Nanobody substitutions at the surface of a pilin

The target is a pilin from Gammaproteobacteria: MAKSQVSRAVSESGSLKTVIEDCLNNGKTTVGEAAGECAIGATGSNILDGAAQSGETLAAGTGVPQVTLANTGAATIVATFGNSASTALKSTPTTVTWTRTTDGTWTCESTAAEKYNSSACPAA

The starting binder is a nanobody: QVQLQESGGGLVQAGGSLRLSCAVSGITAENYYAYWYRQAPGKQRELVAIILSLDNTVYADSAKGRFTISRDNTKNTVYLQMDNLKPEDTAVYYCNARRRGTEYWGQGTQVTVSS

Co-folded model of the target and the binder:
Amino acid sequence: MAKSQVSRAVSESGSLKTVIEDCLNNGKTTVGEAAGECAIGATGSNILDGAAQSGETLAAGTGVPQVTLANTGAATIVATFGNSASTALKSTPTTVTWTRTTDGTWTCESTAAEKYNSSACPAA
Amino acid sequence: QVQLQESGGGLVQAGGSLRLSCAVSGITAENYYAYWYRQAPGKQRELVAIILSLDNTVYADSAKGRFTISRDNTKNTVYLQMDNLKPEDTAVYYCNARRRGTEYWGQGTQVTVSS
């Protein structure tokens, strides 16, 4: 249960990389729904916590990863386990974080126990 | 070698504030996630707060709204600002850093909140 949910969180949060790349290519460095801001458009996940950041309507019992952009081109996507996630991932706050460097490289790290992580998103 | 050294603990009356510091050496600033844990007598160690990339923060329910984790990259120091302290916050507070699957721990600093 927990291992598959970590893999799911990695995929769900990683899918946001494309919208972030588009936003940064257009000079948008603030997340939001206003003109000139980066609209993330994330779909709610029943294994994550997190409020909508750009006006998305989320189904009850779902959350979205939290995106932070910097005007340097750095970015993060932080997925925090919640809602229907396994108690193994919720008894202590647990996250999957994608990080974009200023030169455009994405890496993934997880604060979950190592046995739940994949090689694509190793322990922090 | 990586070293973490906590400071700022002490005795404070309920409702008061303390700021804990964790001086980190041996790892370049921003190359690690930082954590604060606490352990009260007779209890298991529990997570209080995490600071991640781009200073994103995550808090345990017991800390939300009262504690703030932060860091100063120029000093390679991680902080825990604790406000509105309660007797149940009495514990040894530990700084922890994680990098590439390796954990590093400080020695802990005692926080005692009197009624």

The site is largely a face of beta strands, made of target T68, A74, A75, T76, V78, T80, T95, T97, T99 and E109, with T92, P93, T111, A123 and A124 in loops. Numbering runs sequentially along each chain, without an antibody scheme. All the structures here are models, so every effect on binding is a prediction rather than a measurement.

At the start, the binder's CDR2 lies across the strands. Its L54 packs against target T68, A74, A75 and T76, its N56 hydrogen-bonds to T68 and T76, and its S53 to T99. Binder L52 and N56 rest on target V78, binder V58 on T95, and framework L47 on P93. In CDR1, Y33 hydrogen-bonds to target E109, while G101 in CDR3 makes a backbone hydrogen bond with target A124. Each candidate is compared with the best design so far, the incumbent.

1. We begin in CDR1 with A34→N, which is favored by the calculation. Neither alanine nor asparagine holds a steady contact with the target. Elsewhere, binder R100 gains a salt bridge to target E109, and binder S53 loses its hydrogen bond to T99. The larger, polar side chain may act indirectly, by shifting the neighboring loops. This candidate becomes the incumbent.

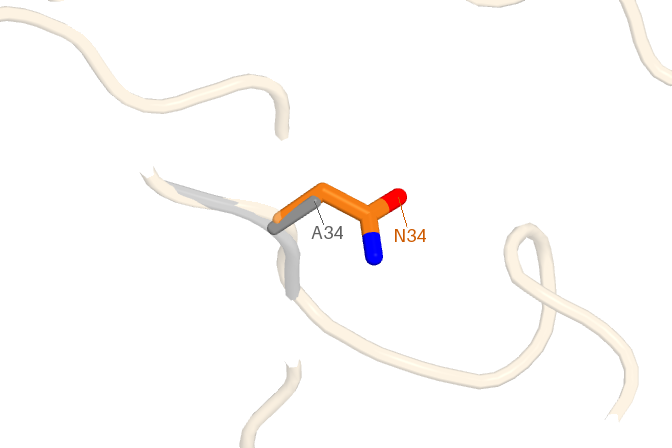
A34→N in the close-up colors of gray for the old side chain, orange for the new and blue for the target, which here has no residue near enough to draw. Here and below, any dashes link polar atoms that lie close in one sampled model; the text goes by what most predictions agree on, which may be fewer bonds.

2. With S53→P in CDR2, predicted binding is essentially unchanged. The serine now only grazes target T76 and T99, and proline grazes just T76, so removing the hydroxyl has little to cost. Next door, binder L52 trades target V78 for T97. The incumbent stays.

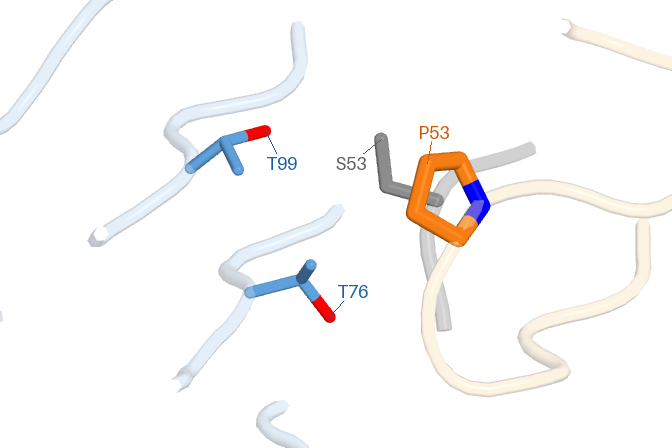
S53→P beside target T76 and T99.

3. S53→P returns with Y35→T in CDR1 and T102→V in CDR3, and the set is predicted to boost binding. Threonine gives up the tyrosine's faint contact with target T111 and A124, proline again skims T76, and position 102 has no steady contact before or after. Binder L52 gains packing on target T97. Since proline alone made no difference, the gain probably involves the other substitutions, but we cannot single one out. All three are carried forward.

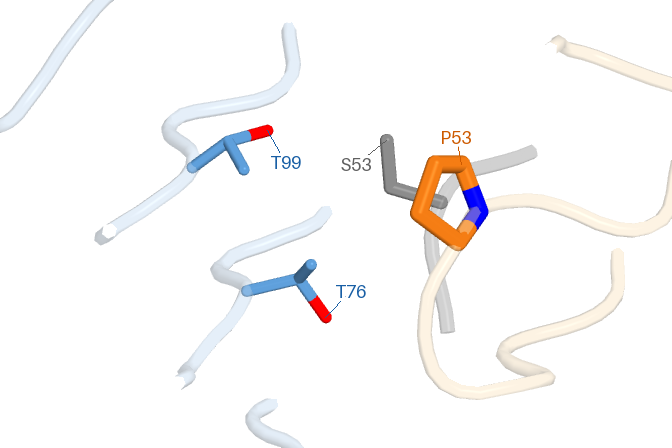
S53→P, one of this candidate's substitutions, with target T76 and T99.

4. E103→Q, in CDR3, is predicted to be helpful. Neither side chain engages the target steadily, but binder G101 recovers its backbone hydrogen bond with target A124, which had lapsed. Removing a negative charge may let this loop settle more comfortably near a site that includes target E109. Glutamine joins the incumbent.

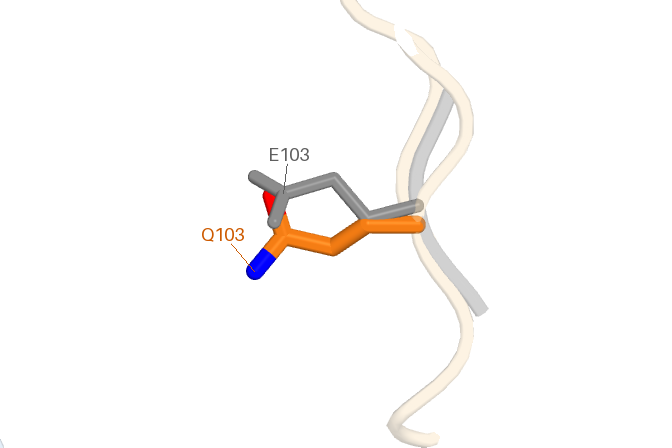
E103→Q, with no target residue close enough to show.

5. Next come V58→Y in CDR2 and R98→W in CDR3, a pair strongly disfavored by the calculation. In the incumbent, the valine packs against target T95 and the arginine against A124. The candidate has no reliable docked structure, so we have no new contacts to read. Bulky rings may crowd the interface, though either substitution could be responsible. We keep neither.

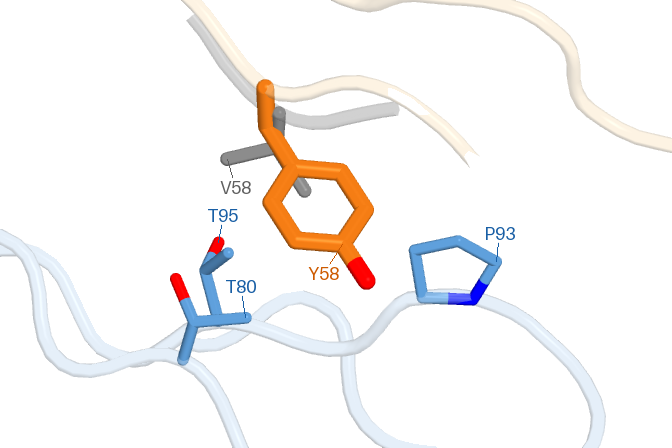
V58→Y with target T80, P93 and T95.

6. The combination of Y33→F, L54→I and R98→L is predicted to weaken binding greatly. Phenylalanine packs on target T97, E109 and T111, but lacks the hydroxyl that bonded to E109 and no longer rests on A124. Isoleucine keeps the leucine's partners, and L98 still meets target A124, although binder G101 loses its backbone bond there. The missing hydrogen bonds are plausible causes, but the blame cannot be divided among the substitutions. The incumbent stands.

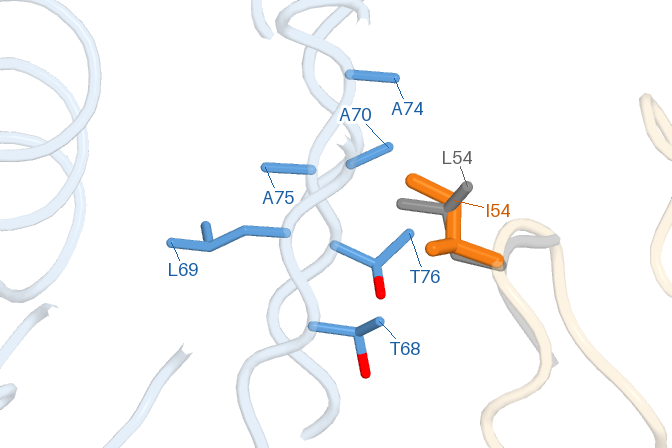
L54→I among target T68, L69, A70, A74, A75 and T76.

7. Y59→F, in CDR2, is predicted to be harmless, with no real gain either. Both rings only brush target P93. This tyrosine makes no hydrogen bond to the target, which may be why its hydroxyl is dispensable. The substitution is not adopted.

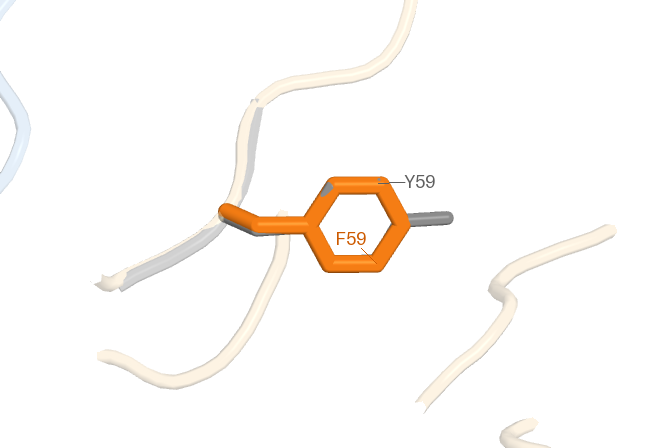
Y59→F, with no target residue within drawing range.

8. For N31→T in CDR1, predicted binding stays about where it was. One small polar residue replaces another, and neither has a lasting contact with the pilin. Asparagine remains.

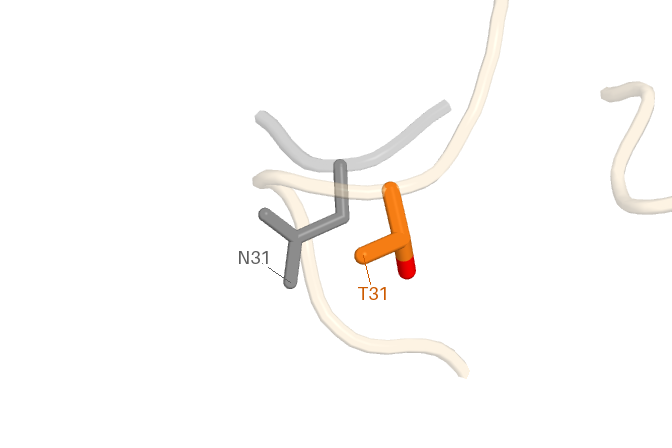
N31→T, with no target residue near enough to appear.

9. Y33→D is predicted to diminish binding sharply. Tyrosine hydrogen-bonds to target E109 and packs against E109, T111 and A124. Aspartate loses all of this and puts a negative charge near the glutamate, while binder L52 comes off target T97. Lost packing and charge repulsion probably both contribute. Because this substitution comes alone, it ties the loss directly to position 33, and the tyrosine stays.

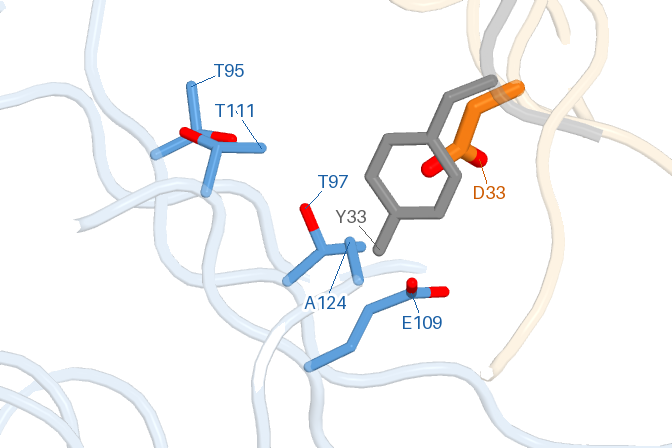
Y33→D facing target T95, T97, E109, T111 and A124.

10. When P53→A and Y59→W come together in CDR2, predicted binding is much reduced. Alanine lightly touches target T76 and T99, where proline touched only T76, and tryptophan skims P93 as tyrosine did. Binder L52 loses its packing on target T97. These modest changes do not explain so large a drop. A looser loop or a poorly accommodated tryptophan could be at work, and both substitutions are discarded.

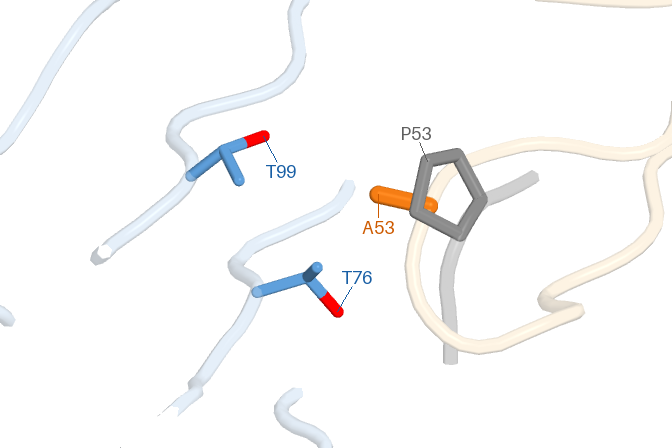
P53→A next to target T76 and T99.

11. T28→D and E30→D, both in CDR1, are predicted to strengthen binding. Neither position contacts the target steadily, before or after. Over in CDR2, P53 takes over from L52 in packing on target T97, and V58 loosens from T95. The contacts offer no clear reason for the gain, although a change in loop shape is possible. This candidate is the new incumbent.

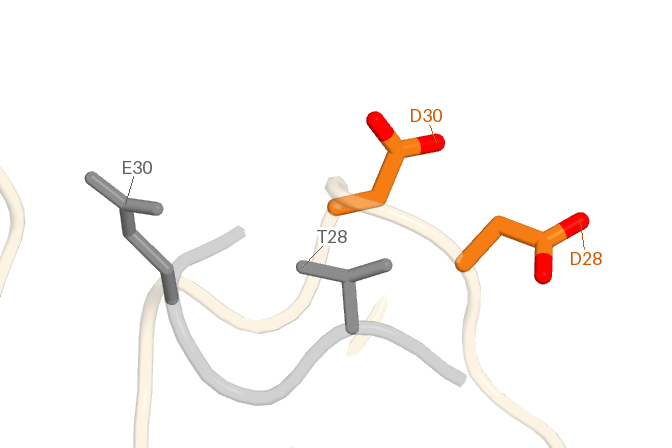
T28→D and E30→D, with the old binder laid onto the new pose and no target residue close enough to draw.

12. The calculation heavily disfavors L54→T. Leucine at this CDR2 position covers the patch formed by target T68, A74, A75 and T76, and with threonine the model finds no dependable binding arrangement. The alanines and the threonine methyl groups offer a nonpolar surface, which a shorter, more polar side chain probably cannot cover well. Leucine is retained.

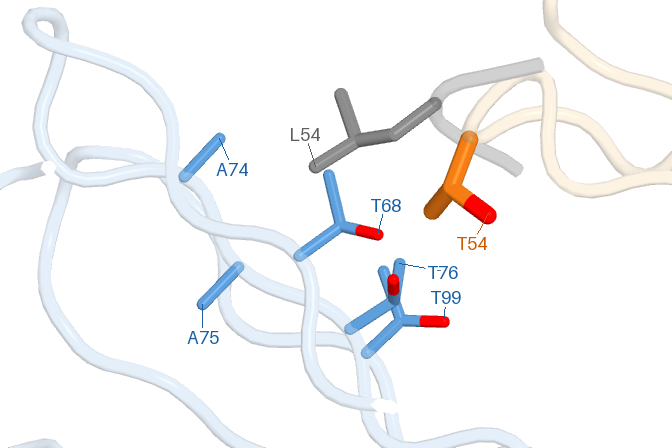
L54→T, with the variant laid onto the earlier design's pose, beside target T68, A74, A75, T76 and T99.

13. Pairing P53→A with Q103→E is predicted to be very harmful. Proline now packs on target T97, whereas alanine merely grazes T76 and T99. Position 103 still has no steady contact. Binder V58 regains target T95, but Y33 loses packing on E109 and R98 on T111. The result fits the earlier preference for glutamine at 103, and alanine at 53 has now appeared in two large losses, though never alone. The incumbent holds.

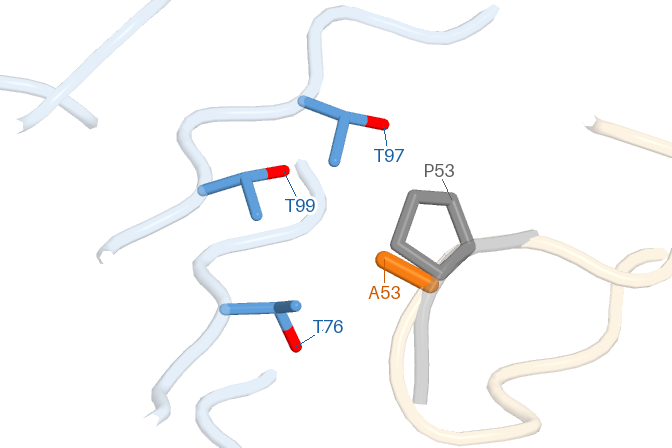
P53→A with target T76, T97 and T99.

14. With V102→F in CDR3, predicted binding is reduced. Valine just reaches target A124, and phenylalanine has no steady contact at all. Binder R98 slips off A124 and P53 off T97. In exchange, binder L52 packs on T97, V58 packs on T95 and R99 forms a salt bridge with E109. The ring may displace the loop, and the new contacts evidently do not make up for what is lost. Valine stays.

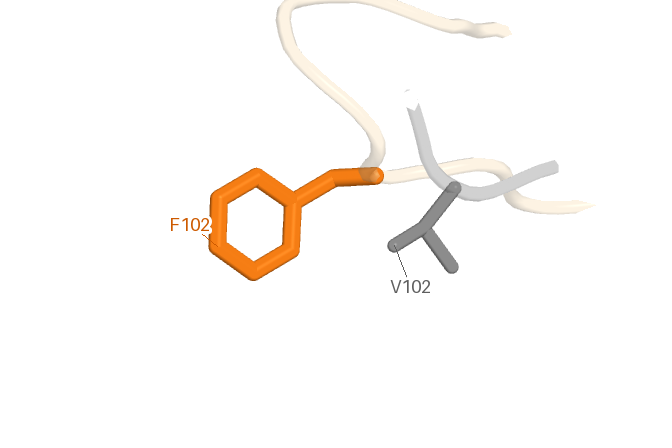
V102→F, with no target residue close enough to display.

15. Y59→F, together with R100→N and G101→W in CDR3, is predicted to weaken binding severely. Position 59 still brushes target P93. Asparagine swaps the arginine's light contact with A123 and A124 for a hydrogen bond to E109 involving backbone. Tryptophan packs on target P122, but the glycine's backbone bond to A124 is gone. Binder R99, L52 and V58 gain the same contacts as in the previous candidate, while P53 leaves target T97 and R98 leaves T111. Since Y59→F was harmless earlier, suspicion falls on the CDR3 pair. Nothing is carried forward.

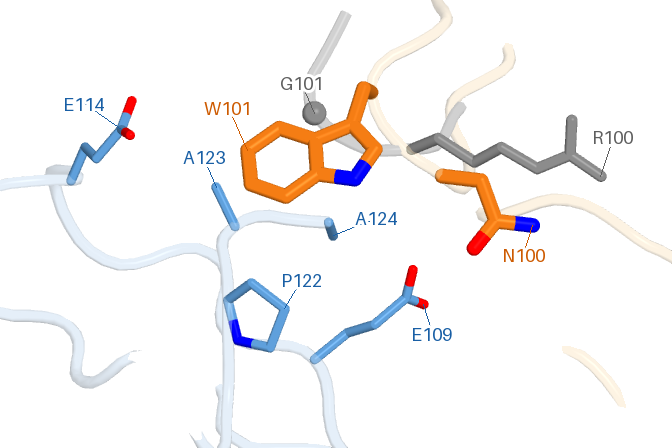
G101→W and R100→N near target E109, E114, P122, A123 and A124.

16. V58→I and R98→K are predicted to diminish binding by a wide margin. Isoleucine packs on target P93 and T95, which valine only skimmed along with T80. Lysine keeps the arginine's contact with A124 but not with T111, and binder P53 loses target T97. Arginine's broad, flat tip may fit better than lysine's amine, or isoleucine may nudge CDR2 aside. We cannot separate the two, and the incumbent remains.

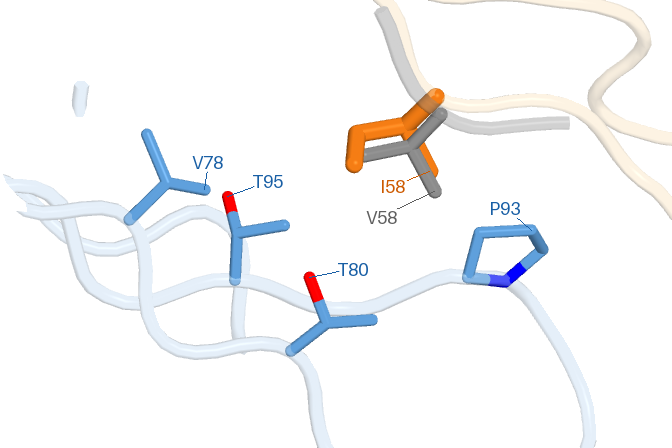
V58→I with target V78, T80, P93 and T95.

The overall best is candidate 11, carrying T28→D, E30→D, A34→N, Y35→T, S53→P, T102→V and E103→Q. Its predicted binding is greatly improved over the start, and its interface is modeled with confidence.

Its sequence is: QVQLQESGGGLVQAGGSLRLSCAVSGIDADNYYNTWYRQAPGKQRELVAIILPLDNTVYADSAKGRFTISRDNTKNTVYLQMDNLKPEDTAVYYCNARRRGVQYWGQGTQVTVSS

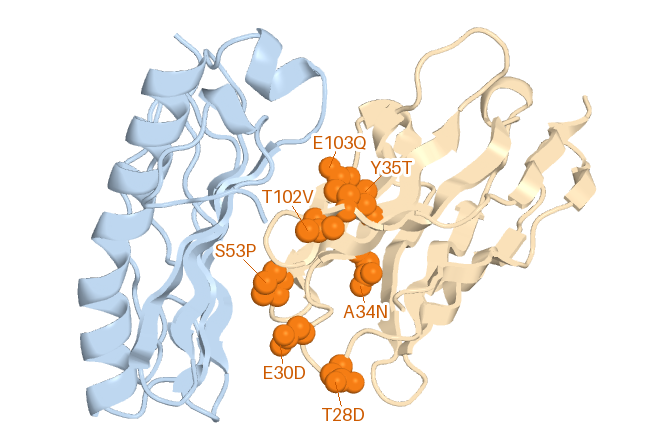
The final complex, with the target pale blue, the binder pale orange and the side chains that differ from the start as orange spheres.

So what does this pilin want? The predictions favor a leucine-sized nonpolar side chain at binder position 54, over target T68, A74, A75 and T76. They favor tyrosine at 33, with a ring for packing and a hydroxyl for target E109. Binder N56 supplies hydrogen bonds to T68 and T76, while L52 covers V78 and L47 covers P93, although these positions were never varied. Proline at 53 on target T97, arginine at 98 on T111 and A124, and glycine at 101 bonded to A124 also look worth keeping, though their replacements in the weaker candidates always came with other substitutions.

The predictions argue against a negative charge at binder 33 or 103, a short polar residue at 54, and a bulky ring at 102. An added salt bridge to target E109 is no guarantee of a predicted gain. What they favor is preserving the central contacts and tuning the loop positions around them, even those that hardly touch the target.